Researcher: The target is the Type VII secretion system protein EssD-like domain-containing protein.

Target sequence: MTGEYNPDLRNPLPNATYTVDGRFHYTTDGWARTVRLEVDRFDIVGDAFRSRAGHIQSKVNKYGSDLVAGTNKKYEGGHIVGHQFGGPPEEINMVAMLKEVNQNPRHNTMESYKKFEQEVADNPDGFNNLVIEFQYPDPVDPTKLTKTERVPEKFEVKWTDAAGEADSRPFENLPPQKQVGVN

Starting minibinder: MRKILQLLGNNIDSPGLTLEKAILLEEKEDEDGVRVWVIEDTYPDGYKVTIEIPVEEATNKYRIEE

Predicted structure:
């Protein structure tokens, strides 16, 4: 055991609230999917504050594979709280995100989550009392969750700005249209 | 004195339950009036994590070690 991860964050319990470093408050649903993050601030802590865990990210990358099969789209494991803010590298802090949600595409008219995080990093005092909520599909078999059902359909970040006013930003996380192998 | 929780044998039926022992910090009610246990993860090589879980779910997975 190297101390690079925490097993309870890697395989979270259902219907539980996890508090990491006294800062990051995660809530799981009855299928152990992260449905909510709460944090006072996304303060920058630097790249060396946390270890990275690429094998966990690779696992989460695959949750959306069937949703985009036969298309040029892909899902990636995206950190809920970015590494630069001290987000833990385990699955509780990770969801499958479309690549264009997880990165900064040059030509997308929708804003990516990475761009949102960059805005926070550039002006952290403007983003207080952050709450992120994830909306997942209802499981077809409530006794057995599939990989695809671990992919949130959308999520929304809410915060209080520097003037004390509420603000929010939604992110759509479903592929816009499935391409079939014709044409 | 805070109580020690011991993970019940192999009757774990939920993902994420890997602690052999944990510390019960307190029992309280959440904002909906549900009784919850506040549990501290005791892995010495990891960073500290606090877990809040409904008592009904926790007692299926842990017993208080006397």
């Amino acid at each position: 055991m190297t101390g690079e991860y925490n097993p309870d964050l890697r395989n979270p319990l259902p219907n539980a609230t996890y508090t990491v470093d006294g800062r990051f408050h995660y809530t799981t649903d009855g299928w152990a999917r992260t449905v909510r993050l709460e944090v006072d601030r996304f303060d920058i802590v630097g790249d060396a504050f946390r270890s990275r865990a690429g094998h966990i990210q690779s696992k989460v990358n695959k949750y959306g594979s069937d949703l985009v099969a036969g298309t040029n789209k892909k899902y990636e494991g995206g950190h809920i709280v970015g590494h630069q803010f001290g987000g833990p590298p385990e699955e509780i802090n990770m969801v499958a995100m479309l690549k264009e949600v997880n990165q900064n595409p040059r030509h997308n008219t929708m804003e990516s989550y990475k761009k949102f995080e960059q805005e926070v990093a550039d002006n952290p005092d403007g983003f207080n009392n952050l709450v992120i909520e994830f909306q997942y599909p209802d499981p077809v078999d409530p006794t057995k969750l599939t990989k695809t059902e671990r992919v949130p359909e959308k999520f929304e970040v809410k915060w209080t700005d520097a003037a004390g006013e509420a603000d929010s930003r939604p992110f759509e996380n479903l592929p816009p249209q499935k391409q079939v192998g014709v044409n | 004195m805070r109580k020690i929780l011991q993970l019940l044998g192999n009757n774990i039926d939920s993902p994420g339950l890997t602690l052999e022992k944990a510390i019960l910090l307190e029992e309280k009610e959440d904002e909906d009036g549900v009784r919850v246990w506040v549990i501290e993860d005791t892995y010495p090589d990891g960073y500290k994590v606090t877990i809040e879980i409904p008592v009904e779910e926790a007692t299926n997975k842990y017993r208080i070690e006397e």

Modeller: All structures and outcomes here are computed predictions, with no experimental confirmation.

Researcher: The first step is L19A+K61Y. Binder L19 rests against target D8, and binder K61, in the helix, against target L13. Which way would predicted binding move?

Modeller: Upward, so both edits carry forward. Binder A19 has no steady contact, while Y61 covers target L13 and P14, and binder E57 also reaches that proline. A broad ring probably suits this nonpolar patch, though either edit could contribute.

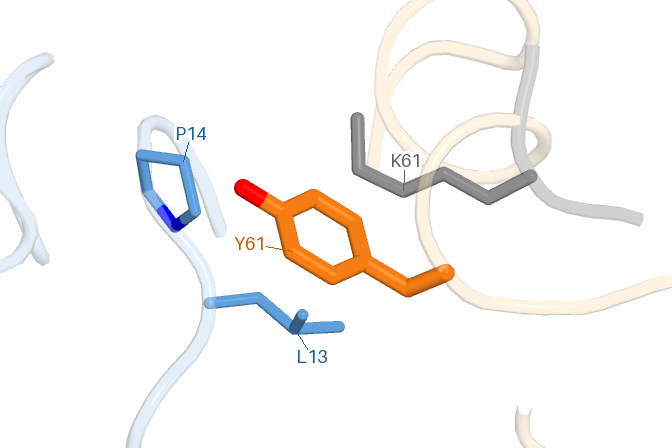
Binder K61Y beside target L13 and P14, with the old side chain gray, the new one orange and target residues blue. Here and below, any dashes link polar atoms that lie close in one sampled model; only those that persist from model to model count as bonds in the text.

Researcher: Binder D41 sits against the like-charged target D8, and binder I51 against target D8 and Y18. What does D41Y+I51E do to predicted affinity?

Modeller: It lowers it sharply, and no reliable pose emerges. Glutamate may be costly where a hydrophobic side chain meets target Y18, especially near an acid, but the bulky tyrosine could also be responsible.

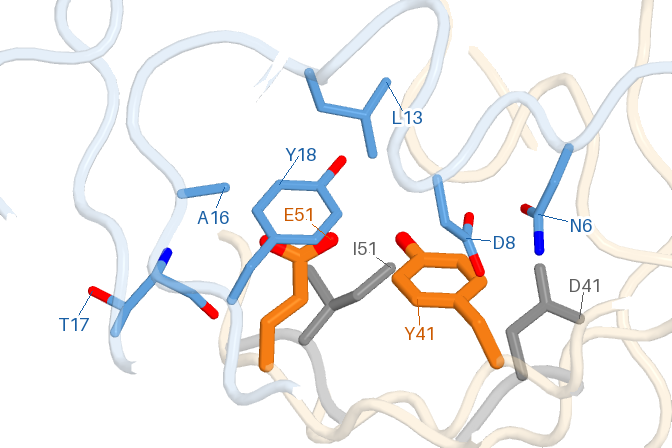
Binder I51E and D41Y, overlaid on the earlier pose, with target residues including D8 and Y18.

Researcher: Binder V49 contacts target L9 and Y18, binder E57 meets target P14, and binder Y62 grazes target D8 and L13. Would V49N+E57L+Y62S disrupt binding?

Modeller: Yes, severely, the prediction says. The binder's placement is too uncertain to read contacts from. Losing nonpolar surface at binder positions 49 and 62 is one possible cause.

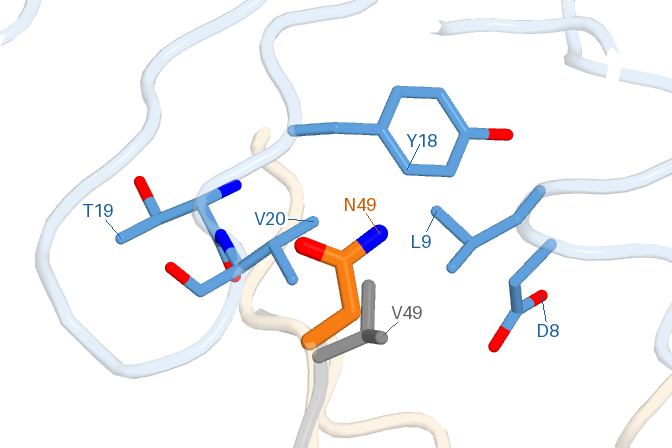
Binder V49N, overlaid on the earlier pose, near target L9, Y18 and V20.

Researcher: Binder D13 brushes target N11 and R150, and binder Y43 lies against target N6. If the best design so far acquires D13H+Y43F, where does binding go?

Modeller: Probably nowhere; the prediction stays flat, and neither edit is kept. Binder H13 has no steady partner, F43 lies along target N6, P7 and D8, and binder K48 loses its backbone hydrogen bond with target D21. The tyrosine hydroxyl seems dispensable in this design.

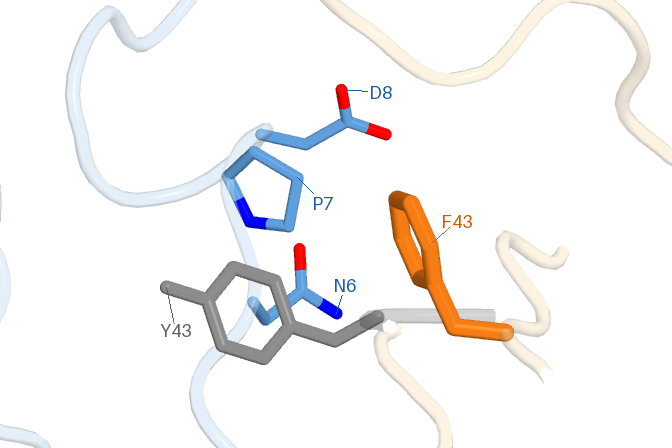
Binder Y43F beside target N6, P7 and D8, with the old binder overlaid on the new pose.

Researcher: Binder E52 pairs backbones with target T17, and binder Y61 covers target L13 and P14. What does E52L+Y61L do to affinity?

Modeller: It lowers predicted affinity. Binder L52 keeps the backbone bond, but L61 reaches only target L13. Binder E57 also leaves target P14, and binder K48 loses its bond to target D21. Uncovering the proline plausibly explains some of the loss.

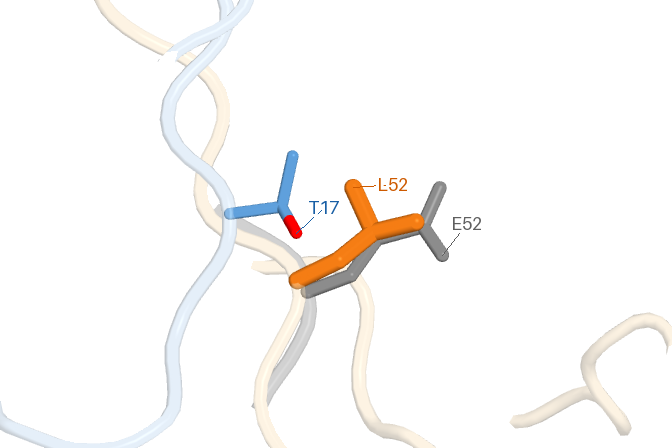
Binder E52L beside target T17.

Researcher: Binder I4 has no steady target contact, while V49 rests on target L9 and Y18. Would I4L+V49A disrupt binding?

Modeller: No, it enhances predicted binding, and both edits carry forward. Binder L4 still has no steady contact, and A49 only skims target Y18, T19 and V20. The pose shifts, bringing binder Y43 to target R10, binder D45 to target S51 and binder I51 to target L13. The smaller alanine may allow this resettling, though its effect is not isolated.

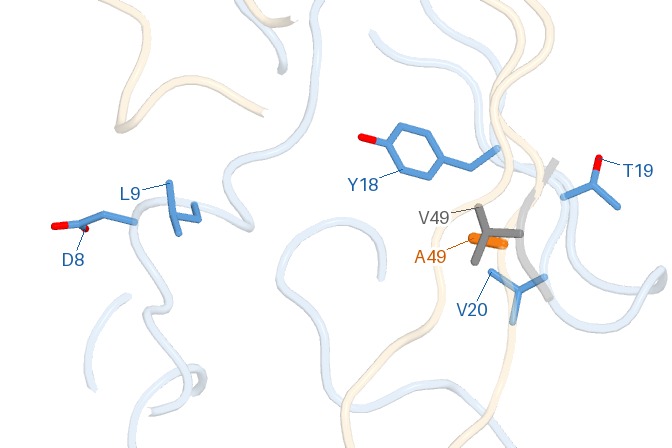
Binder V49A near target L9, Y18, T19 and V20.

Researcher: Binder E20 forms a salt bridge with target R10, binder E52 pairs with target T17, and binder Y61 covers target L13 and P14. Which way would E20R+E52D+Y61R move predicted binding?

Modeller: Steeply downward, with no dependable pose. Each edit could hurt: the first puts a positive charge near target R10, aspartate tends to suit strands poorly, and the third removes a ring from a nonpolar patch.

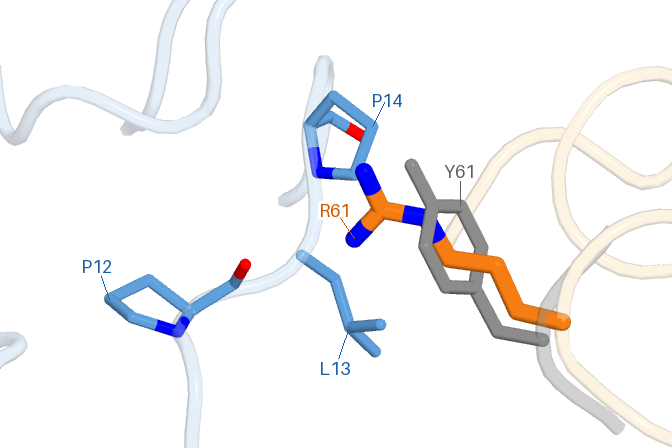
Binder Y61R, overlaid on the earlier pose, beside target P12, L13 and P14.

Researcher: Binder L7 has no steady partner, D45 hydrogen-bonds to target S51, and binder E57 grazes target P14 and N15. What does L7K+D45V+E57K do to affinity?

Modeller: Nothing meaningful; predicted affinity holds steady, and the edits are dropped. In a shifted pose, binder K7 forms a salt bridge with target D8, binder V45 brushes target Y5, and binder K57 meets target N15. Binder Y43 and I51 lose contacts while D13 gains some, so the changes may cancel.

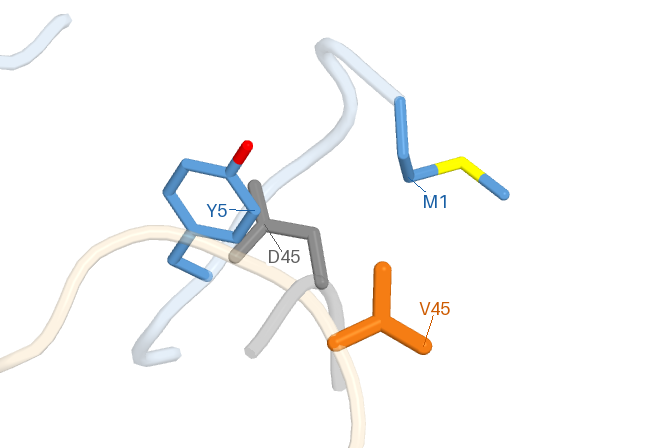
Binder D45V near target M1 and Y5, with the old binder overlaid on the new pose.

Researcher: Binder Q6 hydrogen-bonds to the backbone of target L9. Binder Y47 nestles among target V20, R50, P88 and P89 and hydrogen-bonds to E90. Would Q6F+Y47E disrupt binding?

Modeller: Yes, predicted binding falls heavily, and no trustworthy pose remains. Glutamate probably gives up the ring's packing while facing target acids D21 and E90. Phenylalanine also cannot replace glutamine's side-chain hydrogen bonding.

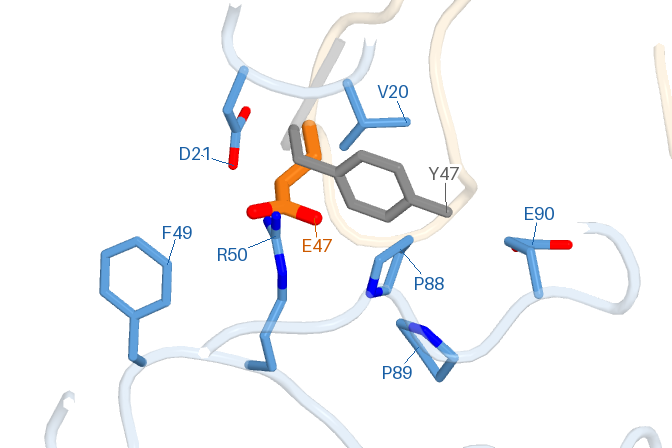
Binder Y47E, overlaid on the earlier pose, among target V20, D21, R50, P88, P89 and E90.

Researcher: Binder E20 pairs with target R10, binder D45 bonds to target S51, and binder E57 skims target P14 and N15. With E20Q+D45L+E57D, which way does predicted binding go?

Modeller: Downward. The pose shifts, leaving binder Q20 just touching target P7, binder L45 against target T2 and binder D57 grazing target N15. The lost salt bridge and hydrogen bonds may matter, as may binder D41 returning beside the like-charged target D8.

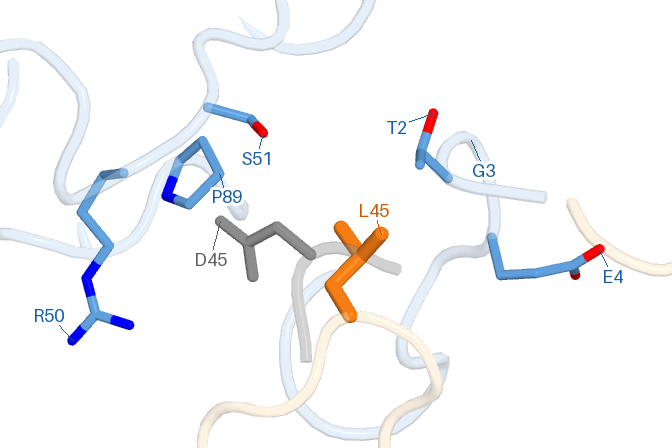
Binder D45L with target residues including T2, R50 and S51.

Researcher: Binder K48 pairs backbones with target D21, and binder Y62 leans on target L13. What does K48V+Y62H do to predicted affinity?

Modeller: It lowers it greatly. In the altered pose, binder V48 only brushes target D21, and binder H62 has no steady contact. Binder I51 leaves target L13 too, so looser strand pairing and poorer cover of that leucine are both plausible causes.

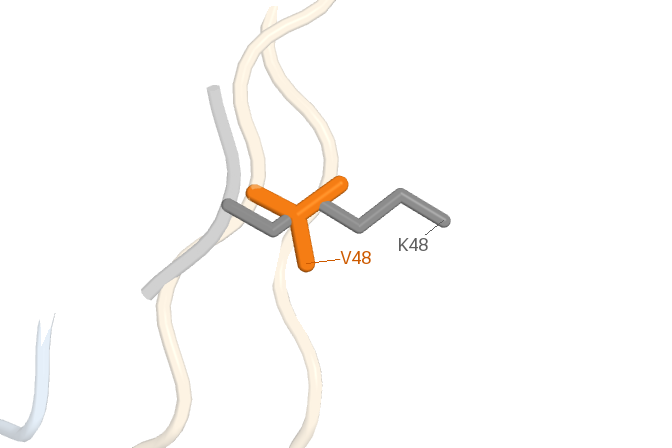
Binder K48V, with no target residue close enough to draw.

Researcher: Binder Q6 bonds to target L9, binder Y47 sits among target V20, R50 and P88 to E90, and binder Y62 contacts target L13. Would Q6Y+Y47E+Y62N disrupt binding?

Modeller: Yes, a large loss is predicted, with no reliable placement. Removing the interface rings probably hurts. However, both steps containing Y47E also change binder Q6, so the blame cannot be assigned.

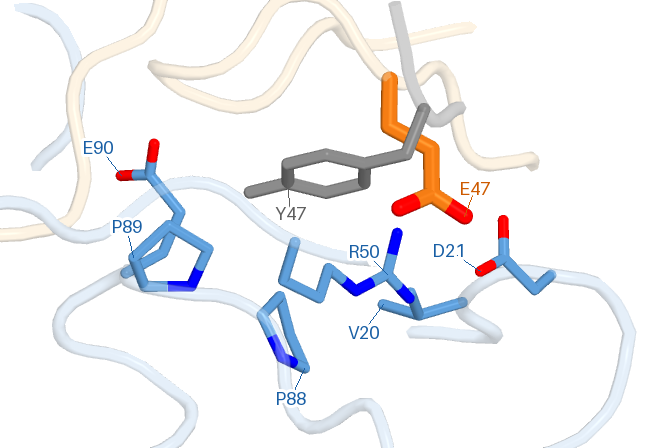
Binder Y47E, overlaid on the earlier pose, near target V20, D21, R50 and P88 to E90.

Researcher: Binder D41 grazes target R10, binder D45 bonds to target S51, and binder A49 skims target Y18, T19 and V20. Where would D41H+D45N+A49V take predicted binding?

Modeller: Strongly upward, making this the best design so far. Binder H41 hydrogen-bonds to target D8, binder N45 has no steady contact, and the restored V49 lightly touches target N6, L9, Y18 and T19. The pose shifts: the backbones of binder L17 and T18 bond to target D8, and binder L17 meets target L13. Replacing an acid with a hydrogen-bond donor may let that loop settle around target D8, though no edit earns the credit alone.

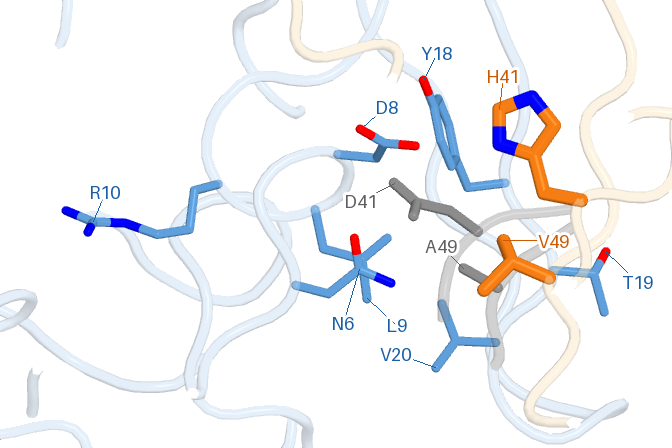
Binder A49V and D41H with target residues including N6, D8, L9 and Y18.

Researcher: Binder S14 makes a backbone hydrogen bond to target N11, and binder Y47 now bonds to target D21. What does S14T+Y47R do to affinity?

Modeller: It lowers predicted affinity. Binder T14 rests on target P7 and R10, and binder R47 forms a salt bridge with target D21. Meanwhile binder L17 loses its bond to target D8, and binder Y61 slips off target P14, which may outweigh the new charge pair.

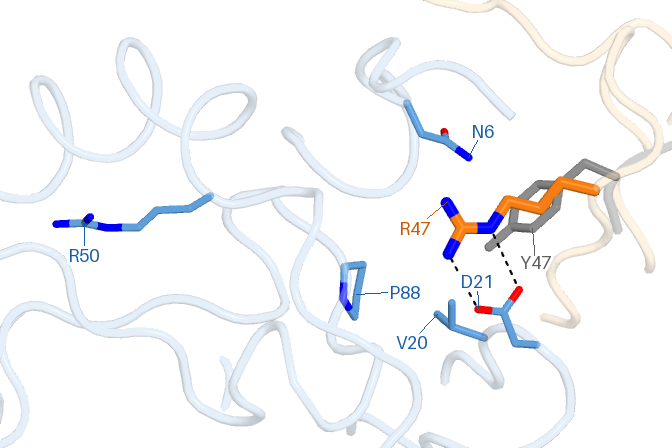
Binder Y47R with target residues including V20, D21 and R50.

Researcher: Binder G16 pairs backbones with target N11, while binder T18 touches target P7 and hydrogen-bonds to D8. Would G16Y+T18W disrupt binding?

Modeller: Yes, modelled binding is badly disrupted. The pose moves, neither new ring finds a steady contact, and binder L17 lets go of target D8 and L13. The loop probably cannot fit so much bulk, and threonine's hydroxyl is gone.

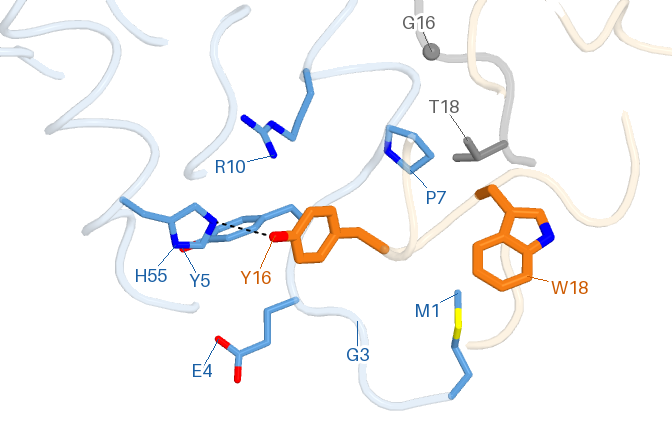
Binder T18W and G16Y near target Y5, P7 and R10, with the old binder overlaid on the new pose.

Researcher: Binder G16 and E52 pair backbones with target N11 and T17, respectively. Which way would G16K+E52K move binding?

Modeller: Probably nowhere; the prediction is about level, and neither edit is kept. Binder K52 retains the backbone bond and also lies against target T17. Binder K16 only grazes target D8, to which binder L17 loses its bond. Glycine thus seems nonessential, although the contacts don't explain why those losses cost so little.

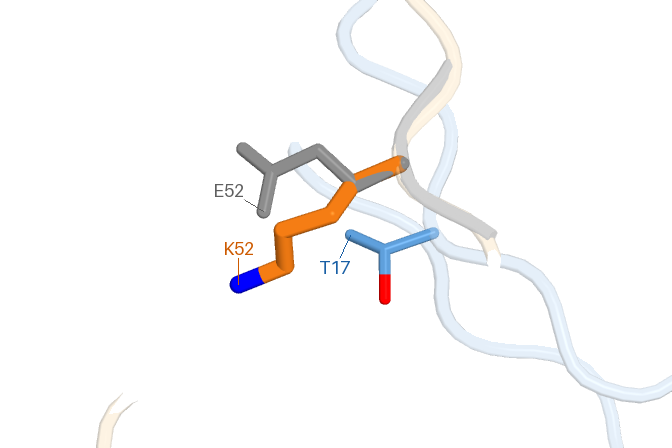
Binder E52K beside target T17.

Researcher: Which design ranks highest overall?

Modeller: The one carrying I4L+L19A+D41H+D45N+K61Y. Its predicted binding is far better than the start's, and its interface is modelled with confidence.

Final sequence: MRKLLQLLGNNIDSPGLTAEKAILLEEKEDEDGVRVWVIEHTYPNGYKVTIEIPVEEATNYYRIEE

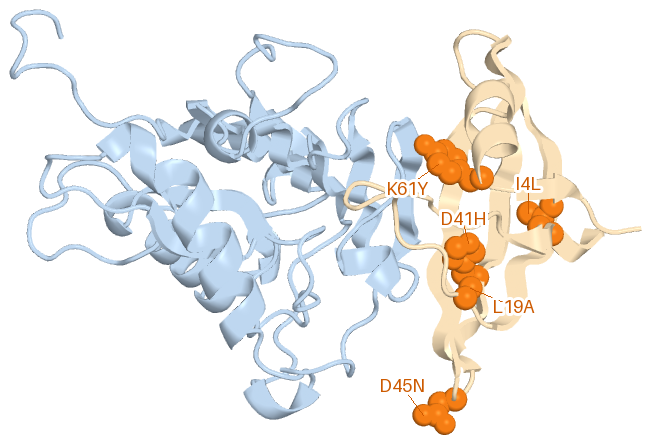
The final complex, with the target pale blue, the binder pale orange and side chains that differ from the start as orange spheres.

Researcher: What does this target want from a binder?

Modeller: Since every step combines edits, preferences at single positions are inferences. The predictions favor a binder strand pairing with target T19 and T17 through the backbones of binder T50 and E52, with hydrophobic I51 and I53 against target Y18 and A16. Binder position 49 accommodates valine or alanine, and 52 accommodates lysine.

They favor aromatic cover for target L13 and P14, supplied by binder Y61 and, on the leucine, Y62. Around target D8, they favor hydrogen-bond donors: binder H41, T18 and the backbone of the adjoining loop, with an aromatic ring at binder position 43. Tyrosine also appears preferable to either charge at binder position 47.

The predictions argue against acids facing target D8 or D21, charge at binder position 51, large rings at binder positions 16 and 18 together, and giving up binder Y47, Y61 or Y62.